Mutational analysis of a nanobody against a Chloroflexota acylphosphatase

A tryptophan, with its broad indole ring, marks one end of the site studied here, where a β-strand runs alongside a helix. The target is an acylphosphatase from a Chloroflexota bacterium, and the binder is a nanobody, numbered sequentially along its chain rather than by an antibody scheme. All structures, and all judgments of whether a change strengthens or weakens binding, are computed rather than measured.

Target sequence: MEIGETAQLEAVVYGQVQGVYFRLHTRHKALGLGLVGYVENRPDGSVHVLAQGEEDDLRSLLAWLQHGPDLARVTAVDVTWSRTGRGYARFEVHE

Starting nanobody: QVQLVESGGGVVQTGDSLMLSCTVSGHTFGDYLVGWFRQTPRKQREFVAAISSDGIIKIYGNSVKGRFTVSRDNAKNMVYLRMNSLKPEDTAVYFCAVNRVNADYFPDEEFYAYWGQGTQVTVSS

Predicted structure:
């Protein structure tokens, strides 16, 4: 049994997604799912999310990212999955 | 019954771009996640990209992210794979496939029920 491997989701969320509390809501969702990682705004107007945890919880986060908070208008989510053995201790908003 | 036909393969040079198309015929195209896989003679099929039924979720393998873009046109029952900055390592037979039920956003080939016959892409150095 291999212990220490976790799934990782990397998502880039496009649309009207900055200035709508996206990062705050992402952190709240991630914490409620027990995920670690971070969320940040990118200069091109997108929101970048990196999350690690159990596969089912990551799927729940991704399902939410398709819509985001009520003020957001998500048009695309580019996703990359991977496996990692270690990473982050908490979920943070990066500035 | 669902049938998939890939097209657009060919021989290109390192650094070139190429666009592959997948025509999906049959039952309920708009309900399926469509994926792209590739195969070389001595390796397991490698996940390349996938796109959700509404086009919002696009999933990329690590080896192609930033270079390949997947898109779909549901009115034409078409899925596209735009491949930029091609490398010799991208040489493979490319297959499109559809997920059976409920979008599974992991790149596991076992969840794809219907597959095309493949189209060859060869990238010369």
């Amino acid at each position: 049994m291999e212990i220490g491997e976790t799934a990782q989701l990397e998502a880039v969320v496009y649309g009207q997604v900055q200035g709508v509390y996206f990062r705050l809501h992402t952190r709240h969702k991630a914490l409620g799912l027990g995920l670690v990682g971070y969320v940040e705004n990118r200069p091109d107007g997108s929101v970048h999310v990196l999350a690690q945890g159990e596969e089912d919880d990551l799927r729940s986060l991704l399902a939410w990212l398709q819509h985001g908070p009520d003020l957001a208008r998500v048009t695309a989510v580019d996703v990359t999955w991977s496996r990692t053995g270690r990473g982050y201790a908490r979920f943070e908003v990066h500035e | 019954q669902v049938q998939l036909v890939e097209s657009g393969g060919g021989v290109v040079q390192t650094g070139d771009s190429l666009m592959l198309s997948c025509t999906v015929s049959g039952h309920t195209f708009g309900d399926y996640l469509v994926g792209w896989f590739r195969q070389t003679p001595r390796k397991q099929r490698e996940f390349v990209a996938a796109i959700s039924s509404d086009g919002i979720i696009k999933i990329y393998g690590n080896s192609v992210k930033g270079r390949f873009t997947v898109s779909r046109d549901n009115a034409k029952n078409m899925v596209y794979l735009r491949m930029n900055s091609l490398k010799p390592e991208d040489t493979a037979v490319y297959f499109c496939a559809v997920n059976r039920v409920n979008a599974d956003y992991f790149p596991d080939e076992e969840f794809y029920a219907y597959w095309g016959q493949g189209t060859q892409v060869t990238v010369s150095s």

In the starting design, the binder's Ile56 and Lys58 in CDR2 and framework Tyr60 pair through backbone hydrogen bonds with the target's Val77 and Val79. Framework Lys65 forms a salt bridge with target Glu10, while CDR3 lies against the target's Trp81 and the helix bearing Arg59, Leu62 and Gln66. This design is the first lead. All mutations are in the binder, and each variant is built on and compared with the current lead.

(1) Variant I57R/F106A has a strongly unfavorable predicted effect on binding. In the lead, CDR2 Ile57 nestles against target Leu62, Gln66 and Val77, and CDR3 Phe106 against Glu55, Arg59 and Trp81. The variant cannot be placed reliably. A charge in a largely nonpolar spot or the loss of an aromatic ring could each be responsible.

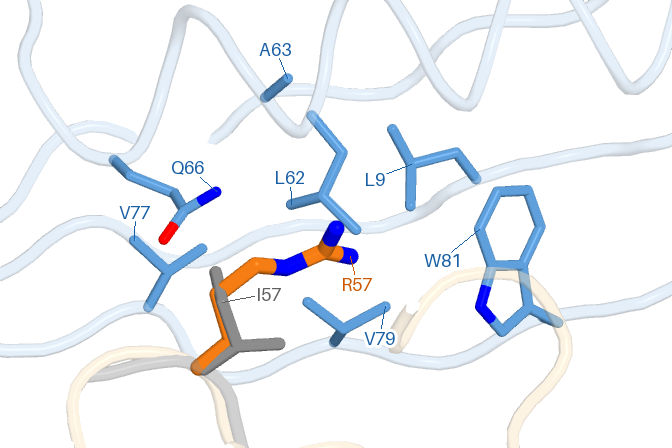
I57R laid onto the lead's pose near target Leu62, Gln66 and Val77, with the old side chain gray, the new one orange and target residues blue. These views use one predicted model apiece and draw its polar contacts as dashes; the description keeps to bonds found in a majority of the models.

(2) Incorporating R100E/D104L, both in CDR3, is predicted to boost affinity. Position 100 makes no lasting contact either way. Asp104 only grazes target Arg59, whereas leucine rests against it, plausibly using the aliphatic stem of the arginine, although the two mutations are not tested separately. This variant becomes the lead.

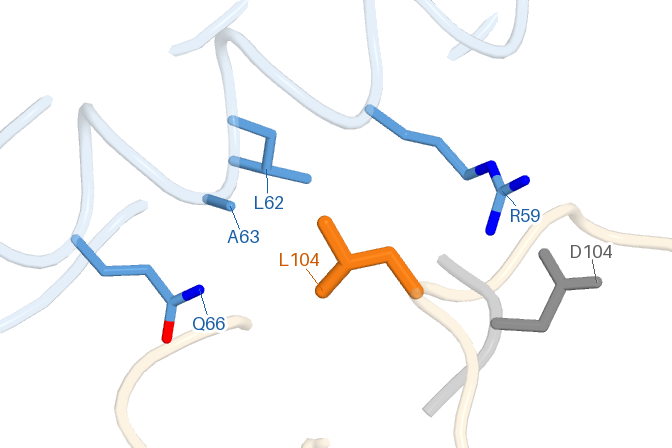
D104L beside target Arg59, Leu62 and Ala63.

(3) Once I56L/K58I is adopted, the binder is expected to hold the target far more loosely. Both CDR2 residues belong to the strand pairing: Ile56 bonds to target Val77 and touches Ala76, and Lys58 bonds to Val77 and Val79. No dependable binding geometry emerges, suggesting that side chains matter even where the bonds come from the backbone.

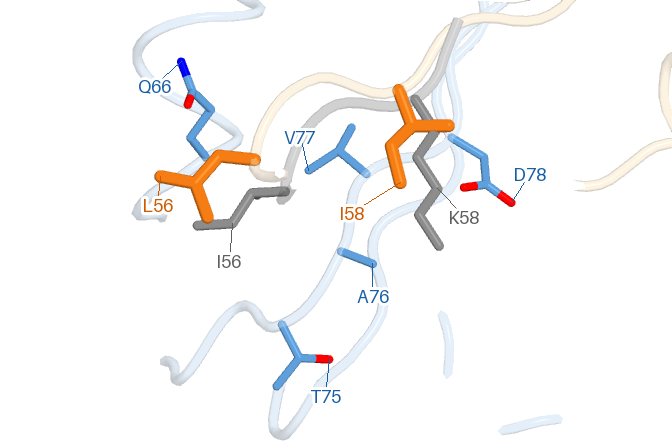
I56L/K58I laid onto the lead's pose near target Ala76, Val77 and Asp78.

(4) Given I57A/L104F, the model would expect greatly diminished binding. Alanine removes most of the side chain that meets target Leu62 and Gln66, and phenylalanine puts a rigid ring where leucine meets Arg59. The variant's position on the target is uncertain, so neither mutation can be singled out.

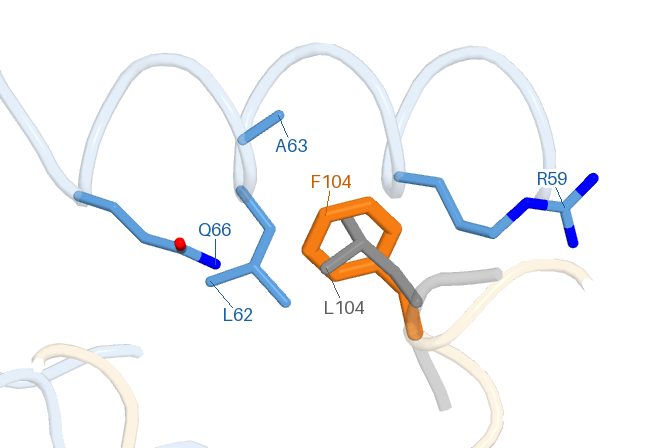
L104F beside target Arg59, Leu62 and Ala63.

(5) The predicted effect of A103W/L104Y in CDR3 is unfavorable. Ala103 scarcely reaches target Arg59, and the much larger tryptophan only brushes Gln66. Tyr104 keeps the Arg59 contact and adds Ala63, so extra aromatic bulk reaches more of the helix without apparent benefit.

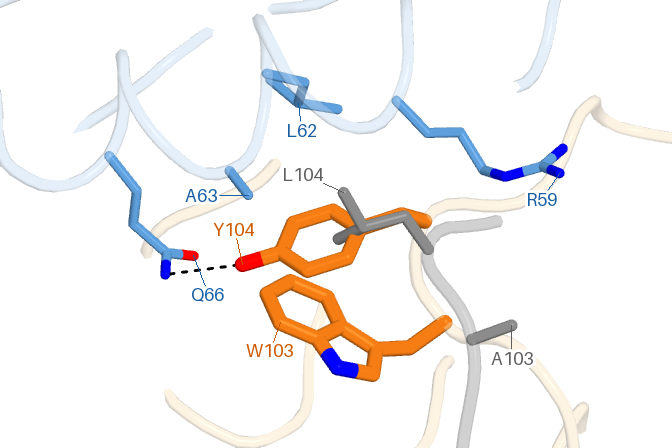
A103W/L104Y along target Arg59, Ala63 and Gln66.

(6) Incorporating I56L/I59V in CDR2 is expected to reduce affinity. Leu56 keeps the contacts of isoleucine and adds target Gln66 and Thr75, while Val59 still touches Val79. Elsewhere, the binder's Tyr105 gains contact with Arg59 but loses its backbone hydrogen bond to Trp81, Tyr60 leaves Asp78, Phe106 leaves Glu55, and Asp108 approaches the like-charged Glu55. These shifts may outweigh the gains.

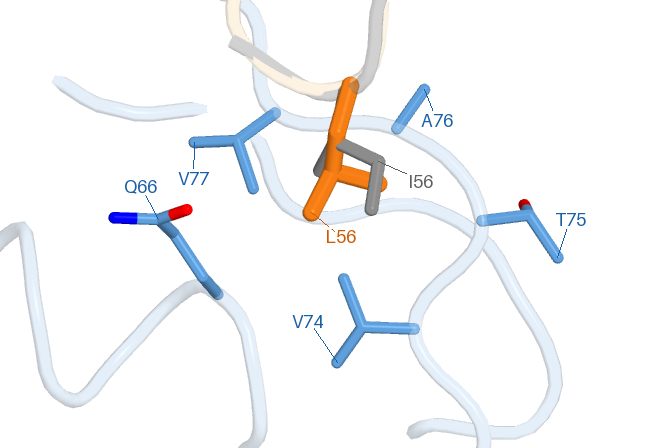
I56L near target Gln66, Thr75 and Ala76.

(7) With I57V/P107N adopted, the binder is predicted to grip the target more tightly. Val57 keeps target Gln66 but releases Leu62. In CDR3, Pro107 lay against Trp81, whereas asparagine hydrogen-bonds to Arg59, as does the backbone of Leu104 now. Framework Tyr60 and Asn62 gain backbone bonds with Trp81, lengthening the strand pairing. Together these bonds plausibly repay the loss of the Tyr60–Asp78, Tyr105–Trp81 and Phe106–Glu55 contacts (binder residue first). Both mutations enter the lead.

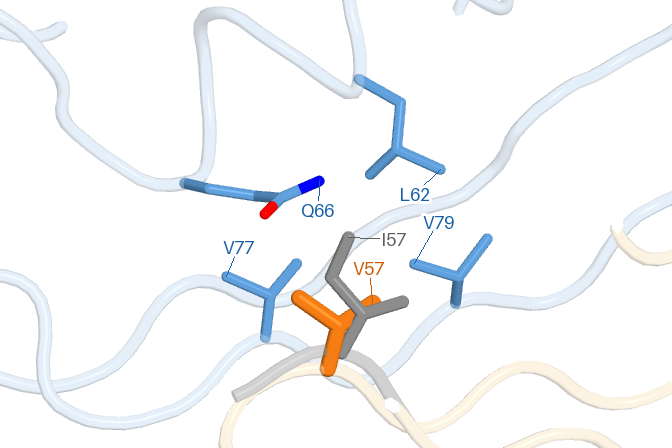
I57V near target Leu62, Gln66 and Val77.

(8) Given I59L/N107I, the model would expect much weaker binding. Leucine reshapes the side chain resting on target Val79, and isoleucine cannot reproduce the hydrogen bond from Asn107 to Arg59. No reliable complex is obtained, and either change may contribute.

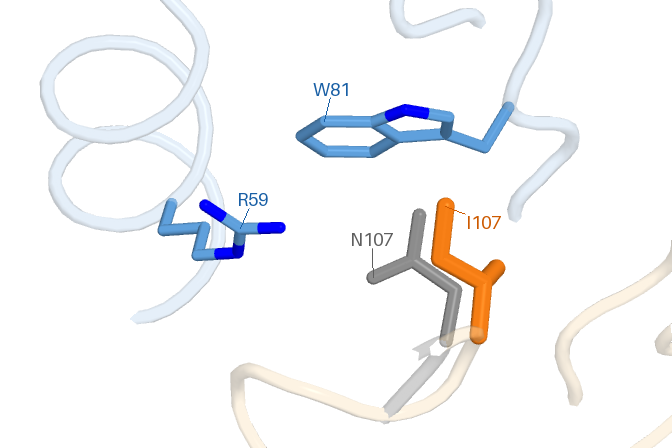
N107I near target Arg59 and Trp81.

(9) Variant Y32S/S52T, in CDR1 and CDR2 respectively, has a favorable predicted effect. Neither position contacts the target steadily, before or after. The binder's Val57 gains contact with target Val77, which hints at an indirect adjustment of CDR2 but does not establish a cause. The pair is carried forward.

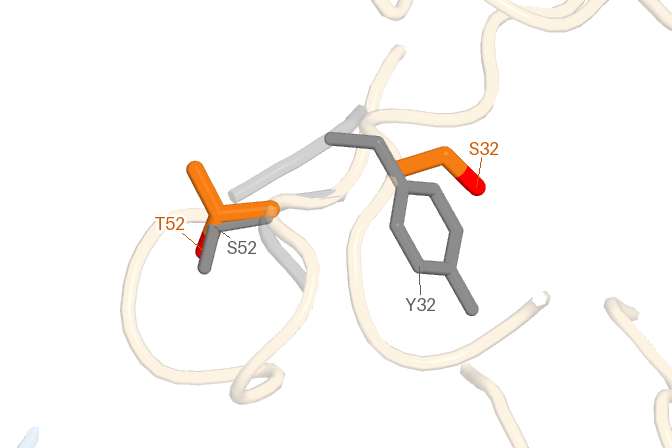
Y32S/S52T, with no target residue close enough to be drawn.

(10) Incorporating N102D/F111Y in CDR3 is predicted to lower affinity. Neither the old nor the new residues engage the target consistently, and the binder's Leu104 even gains contact with target Ala63. The contacts do not explain this result.

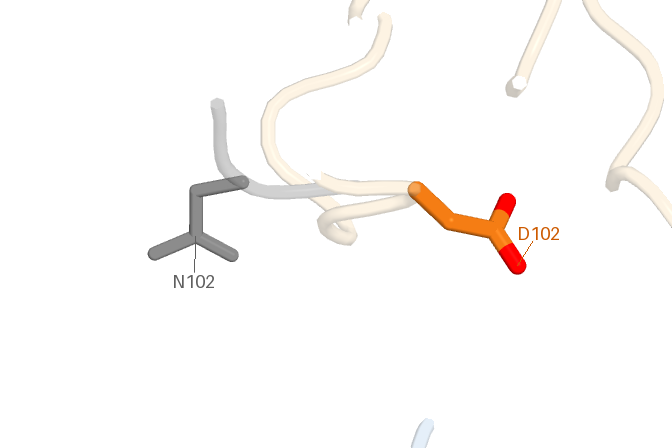
N102D, with the old binder laid onto the new pose and no target residue near enough to draw.

(11) Once K58N/I59H is adopted, the binder is expected to associate far more weakly. Lys58 pairs with the target's Val77 and Val79, and Ile59 offers Val79 a nonpolar partner. Asparagine is a poor strand former and histidine is more polar than isoleucine, either of which might explain why no convincing arrangement is found.

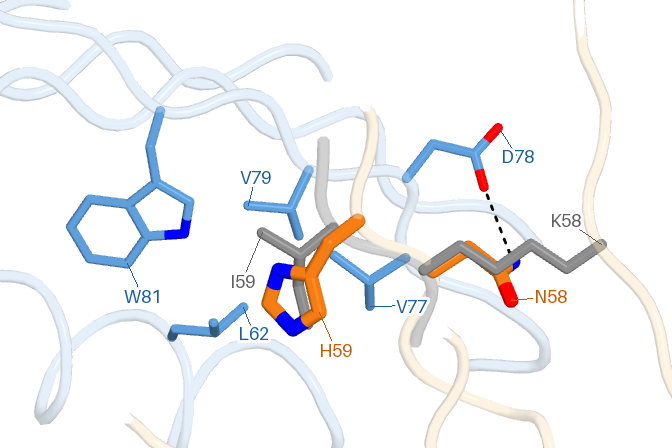
K58N/I59H near target Val77, Asp78 and Val79.

(12) Given K58V/N107T, the model would expect sharply diminished binding. Val58 preserves both backbone bonds and touches target Asp78, while Thr107 lies against Trp81 instead of bonding to Arg59. Intact pairing is evidently insufficient. The cost may lie in the missing Arg59 bond or in removing a positive charge near Asp78.

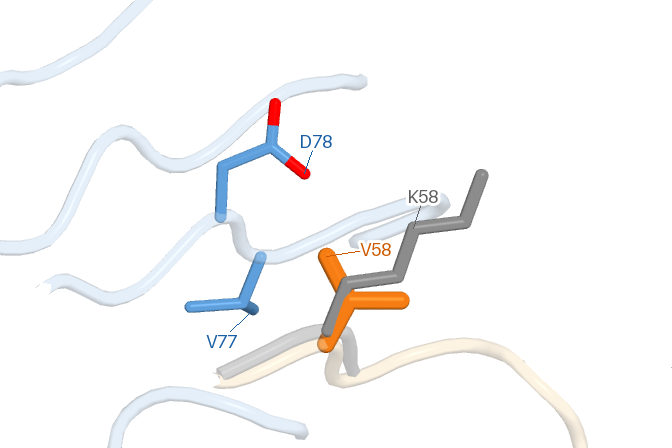
K58V beside target Val77 and Asp78.

(13) The predicted effect of Y105V/F106Y in CDR3 is strongly unfavorable. In the current lead, Tyr105 hydrogen-bonds to target Asp56 and leans on Arg59, while Phe106 meets Trp81. Valine supplies neither ring nor hydroxyl, and Tyr106 adds a polar group to an aromatic contact. The variant finds no trustworthy placement, leaving their shares unresolved.

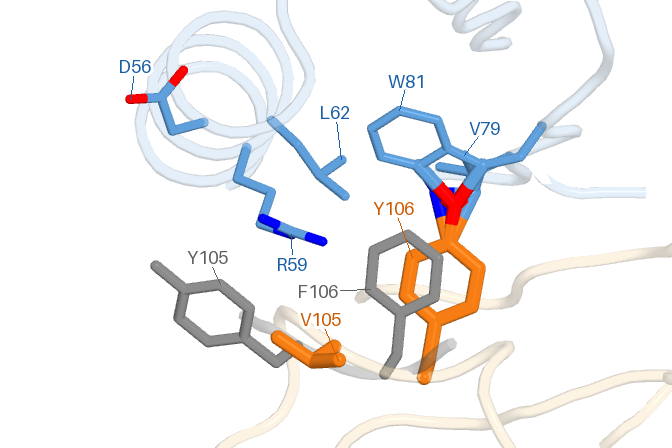
Y105V/F106Y near target Asp56, Arg59 and Trp81.

(14) Incorporating K58E/L104M is expected to reduce affinity severely. Glutamate reverses the charge of a strand-pairing residue near target Asp78, and methionine replaces the leucine on Arg59 with a more flexible chain. The geometry of the complex is uncertain, but this result fits the other replacements of Lys58, all of which remove its positive charge.

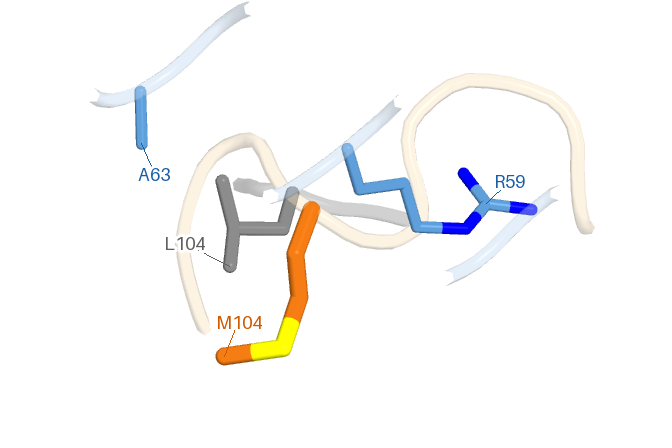
L104M laid onto the lead's pose near target Arg59 and Ala63.

(15) With I56Y/N107V adopted, the binder is predicted to hold the target much more loosely. Tyrosine brings a large ring to the position beside target Ala76, and valine has no polar group for Arg59. Because the variant cannot be positioned with confidence, crowding and the lost bond both remain conjectures.

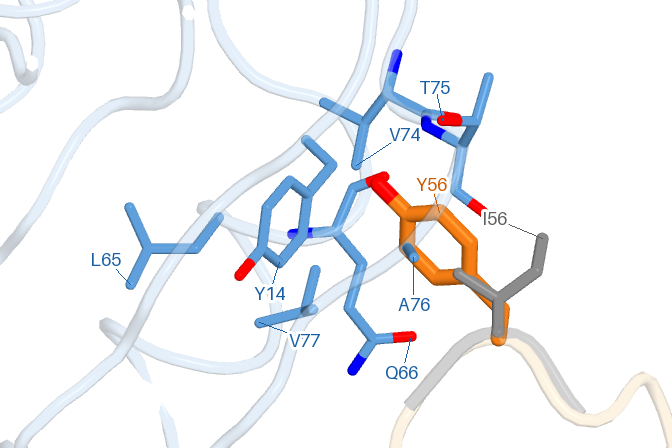
I56Y laid onto the lead's pose near target Gln66, Thr75 and Ala76.

(16) Given I56Q/N107I, the model would expect diminished binding. Gln56 keeps the pairing with target Val77 and exchanges the Ala76 contact for a hydrogen bond to the backbone of Gln66. Ile107 turns to Trp81, giving up the Arg59 bond. The binder's Asp108 gains a salt bridge with Arg59 and Leu104 reaches Leu62, but these additions apparently do not compensate.

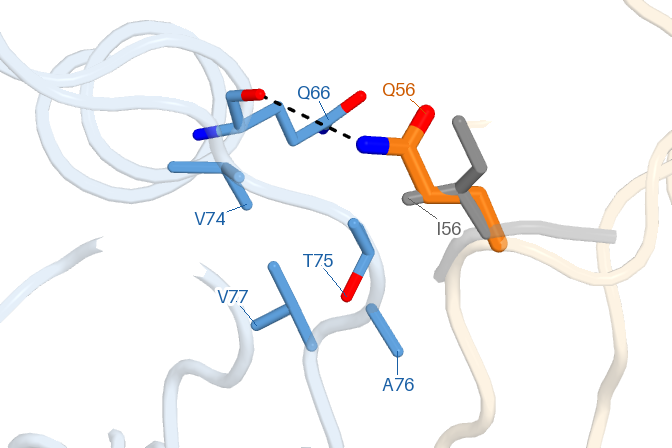
I56Q near target Gln66, Ala76 and Val77.

(17) Variant D31K/D54N, in CDR1 and CDR2 respectively, has a favorable predicted effect. Neither position makes a persistent contact, before or after. Removing two negative charges and adding a positive one might suit a site containing several acidic residues, although no contact demonstrates this. The variant becomes the lead.

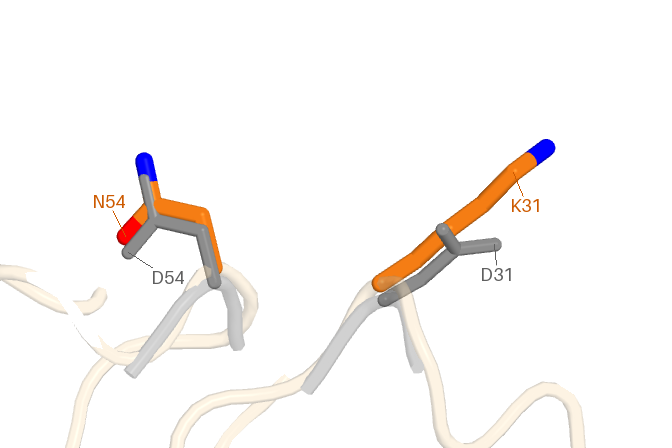
D31K/D54N, with no target residue close enough to be drawn.

(18) Incorporating L104D/N107P, which restores two starting residues, is predicted to reduce affinity greatly. Asp104 retains the backbone bond to target Arg59 but loses the side-chain packing, and forms no salt bridge despite its charge. Pro107 has no steady partner. The weakened hold on Arg59 is the likely cause.

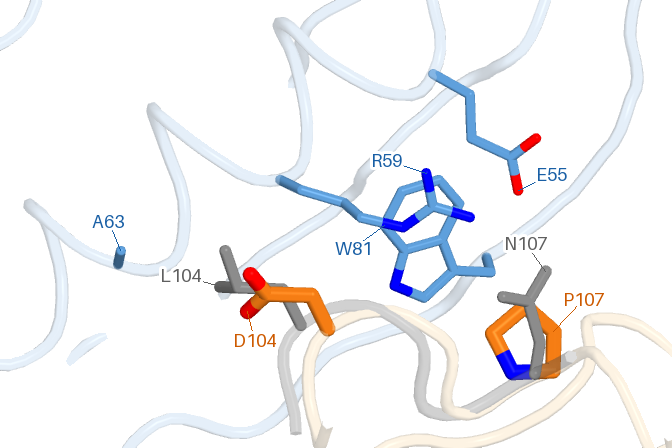
L104D/N107P near target Arg59, Ala63 and Trp81.

(19) Once N102D/N107P is adopted, the binder is expected to bind far more loosely. Position 102 stays clear of the target, and Pro107 touches Trp81 in place of bonding to Arg59. The binder's Leu104 gains Ala63, but Tyr105 loses its bond to Asp56. N102D accompanied a smaller decline in variant 10, which suggests, without isolating it, that losing Asn107 is costly.

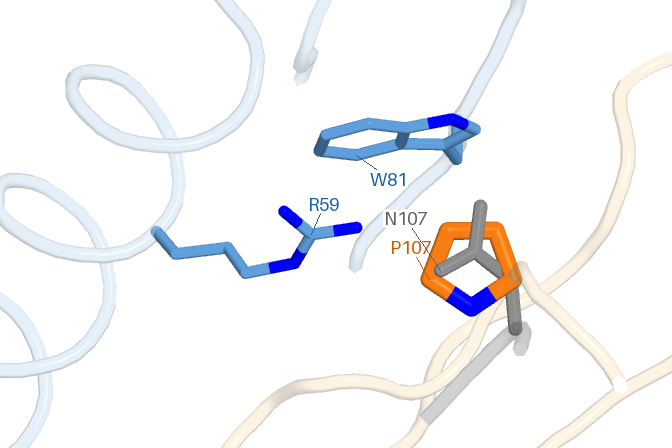
N107P near target Arg59 and Trp81.

The best design is variant 17, which carries D31K/Y32S/S52T/D54N/I57V/R100E/D104L/P107N. It is predicted to bind far better than the starting nanobody, and its interface is modelled with confidence.

Final nanobody: QVQLVESGGGVVQTGDSLMLSCTVSGHTFGKSLVGWFRQTPRKQREFVAAITSNGIVKIYGNSVKGRFTVSRDNAKNMVYLRMNSLKPEDTAVYFCAVNEVNALYFNDEEFYAYWGQGTQVTVSS

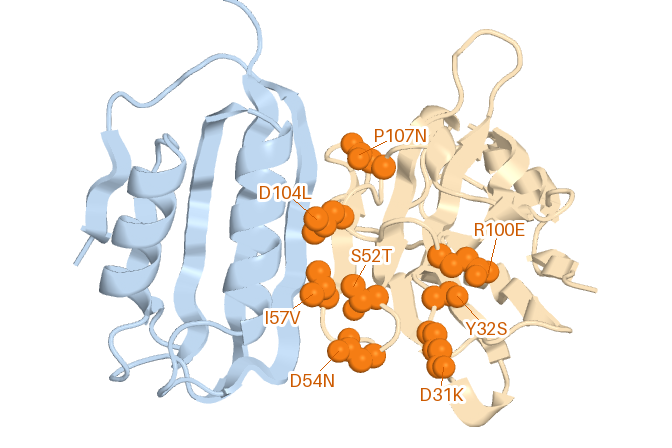
The final complex, with the target pale blue, the binder pale orange and side chains that differ from the start as orange spheres.

The predictions favor a binder that pairs with the target's strand at Val77, Val79 and Trp81, using the backbone of its own positions 56, 58, 60 and 62. Branched nonpolar side chains suit this stretch: Ile56 against target Ala76, Val57 against Leu62, Gln66 and Val77, and Ile59 against Val79. Lysine is preferred at 58, and also at 65, where it bridges to target Glu10, although 65 is never varied. On the helix, the predictions favor surrounding target Arg59 with leucine at 104, asparagine as a hydrogen-bond partner at 107, and tyrosine at 105, which also bonds to Asp56. Phe106 supplies the aromatic contact with Trp81.

Because mutations come in pairs, the cautions are inferences. The predictions disfavor replacing Ile56, Lys58 or Ile59, placing arginine or alanine at 57, introducing aromatic bulk or aspartate at 104, disturbing the aromatic pair at 105 and 106, and exchanging Asn107 for a residue that abandons the target's Arg59.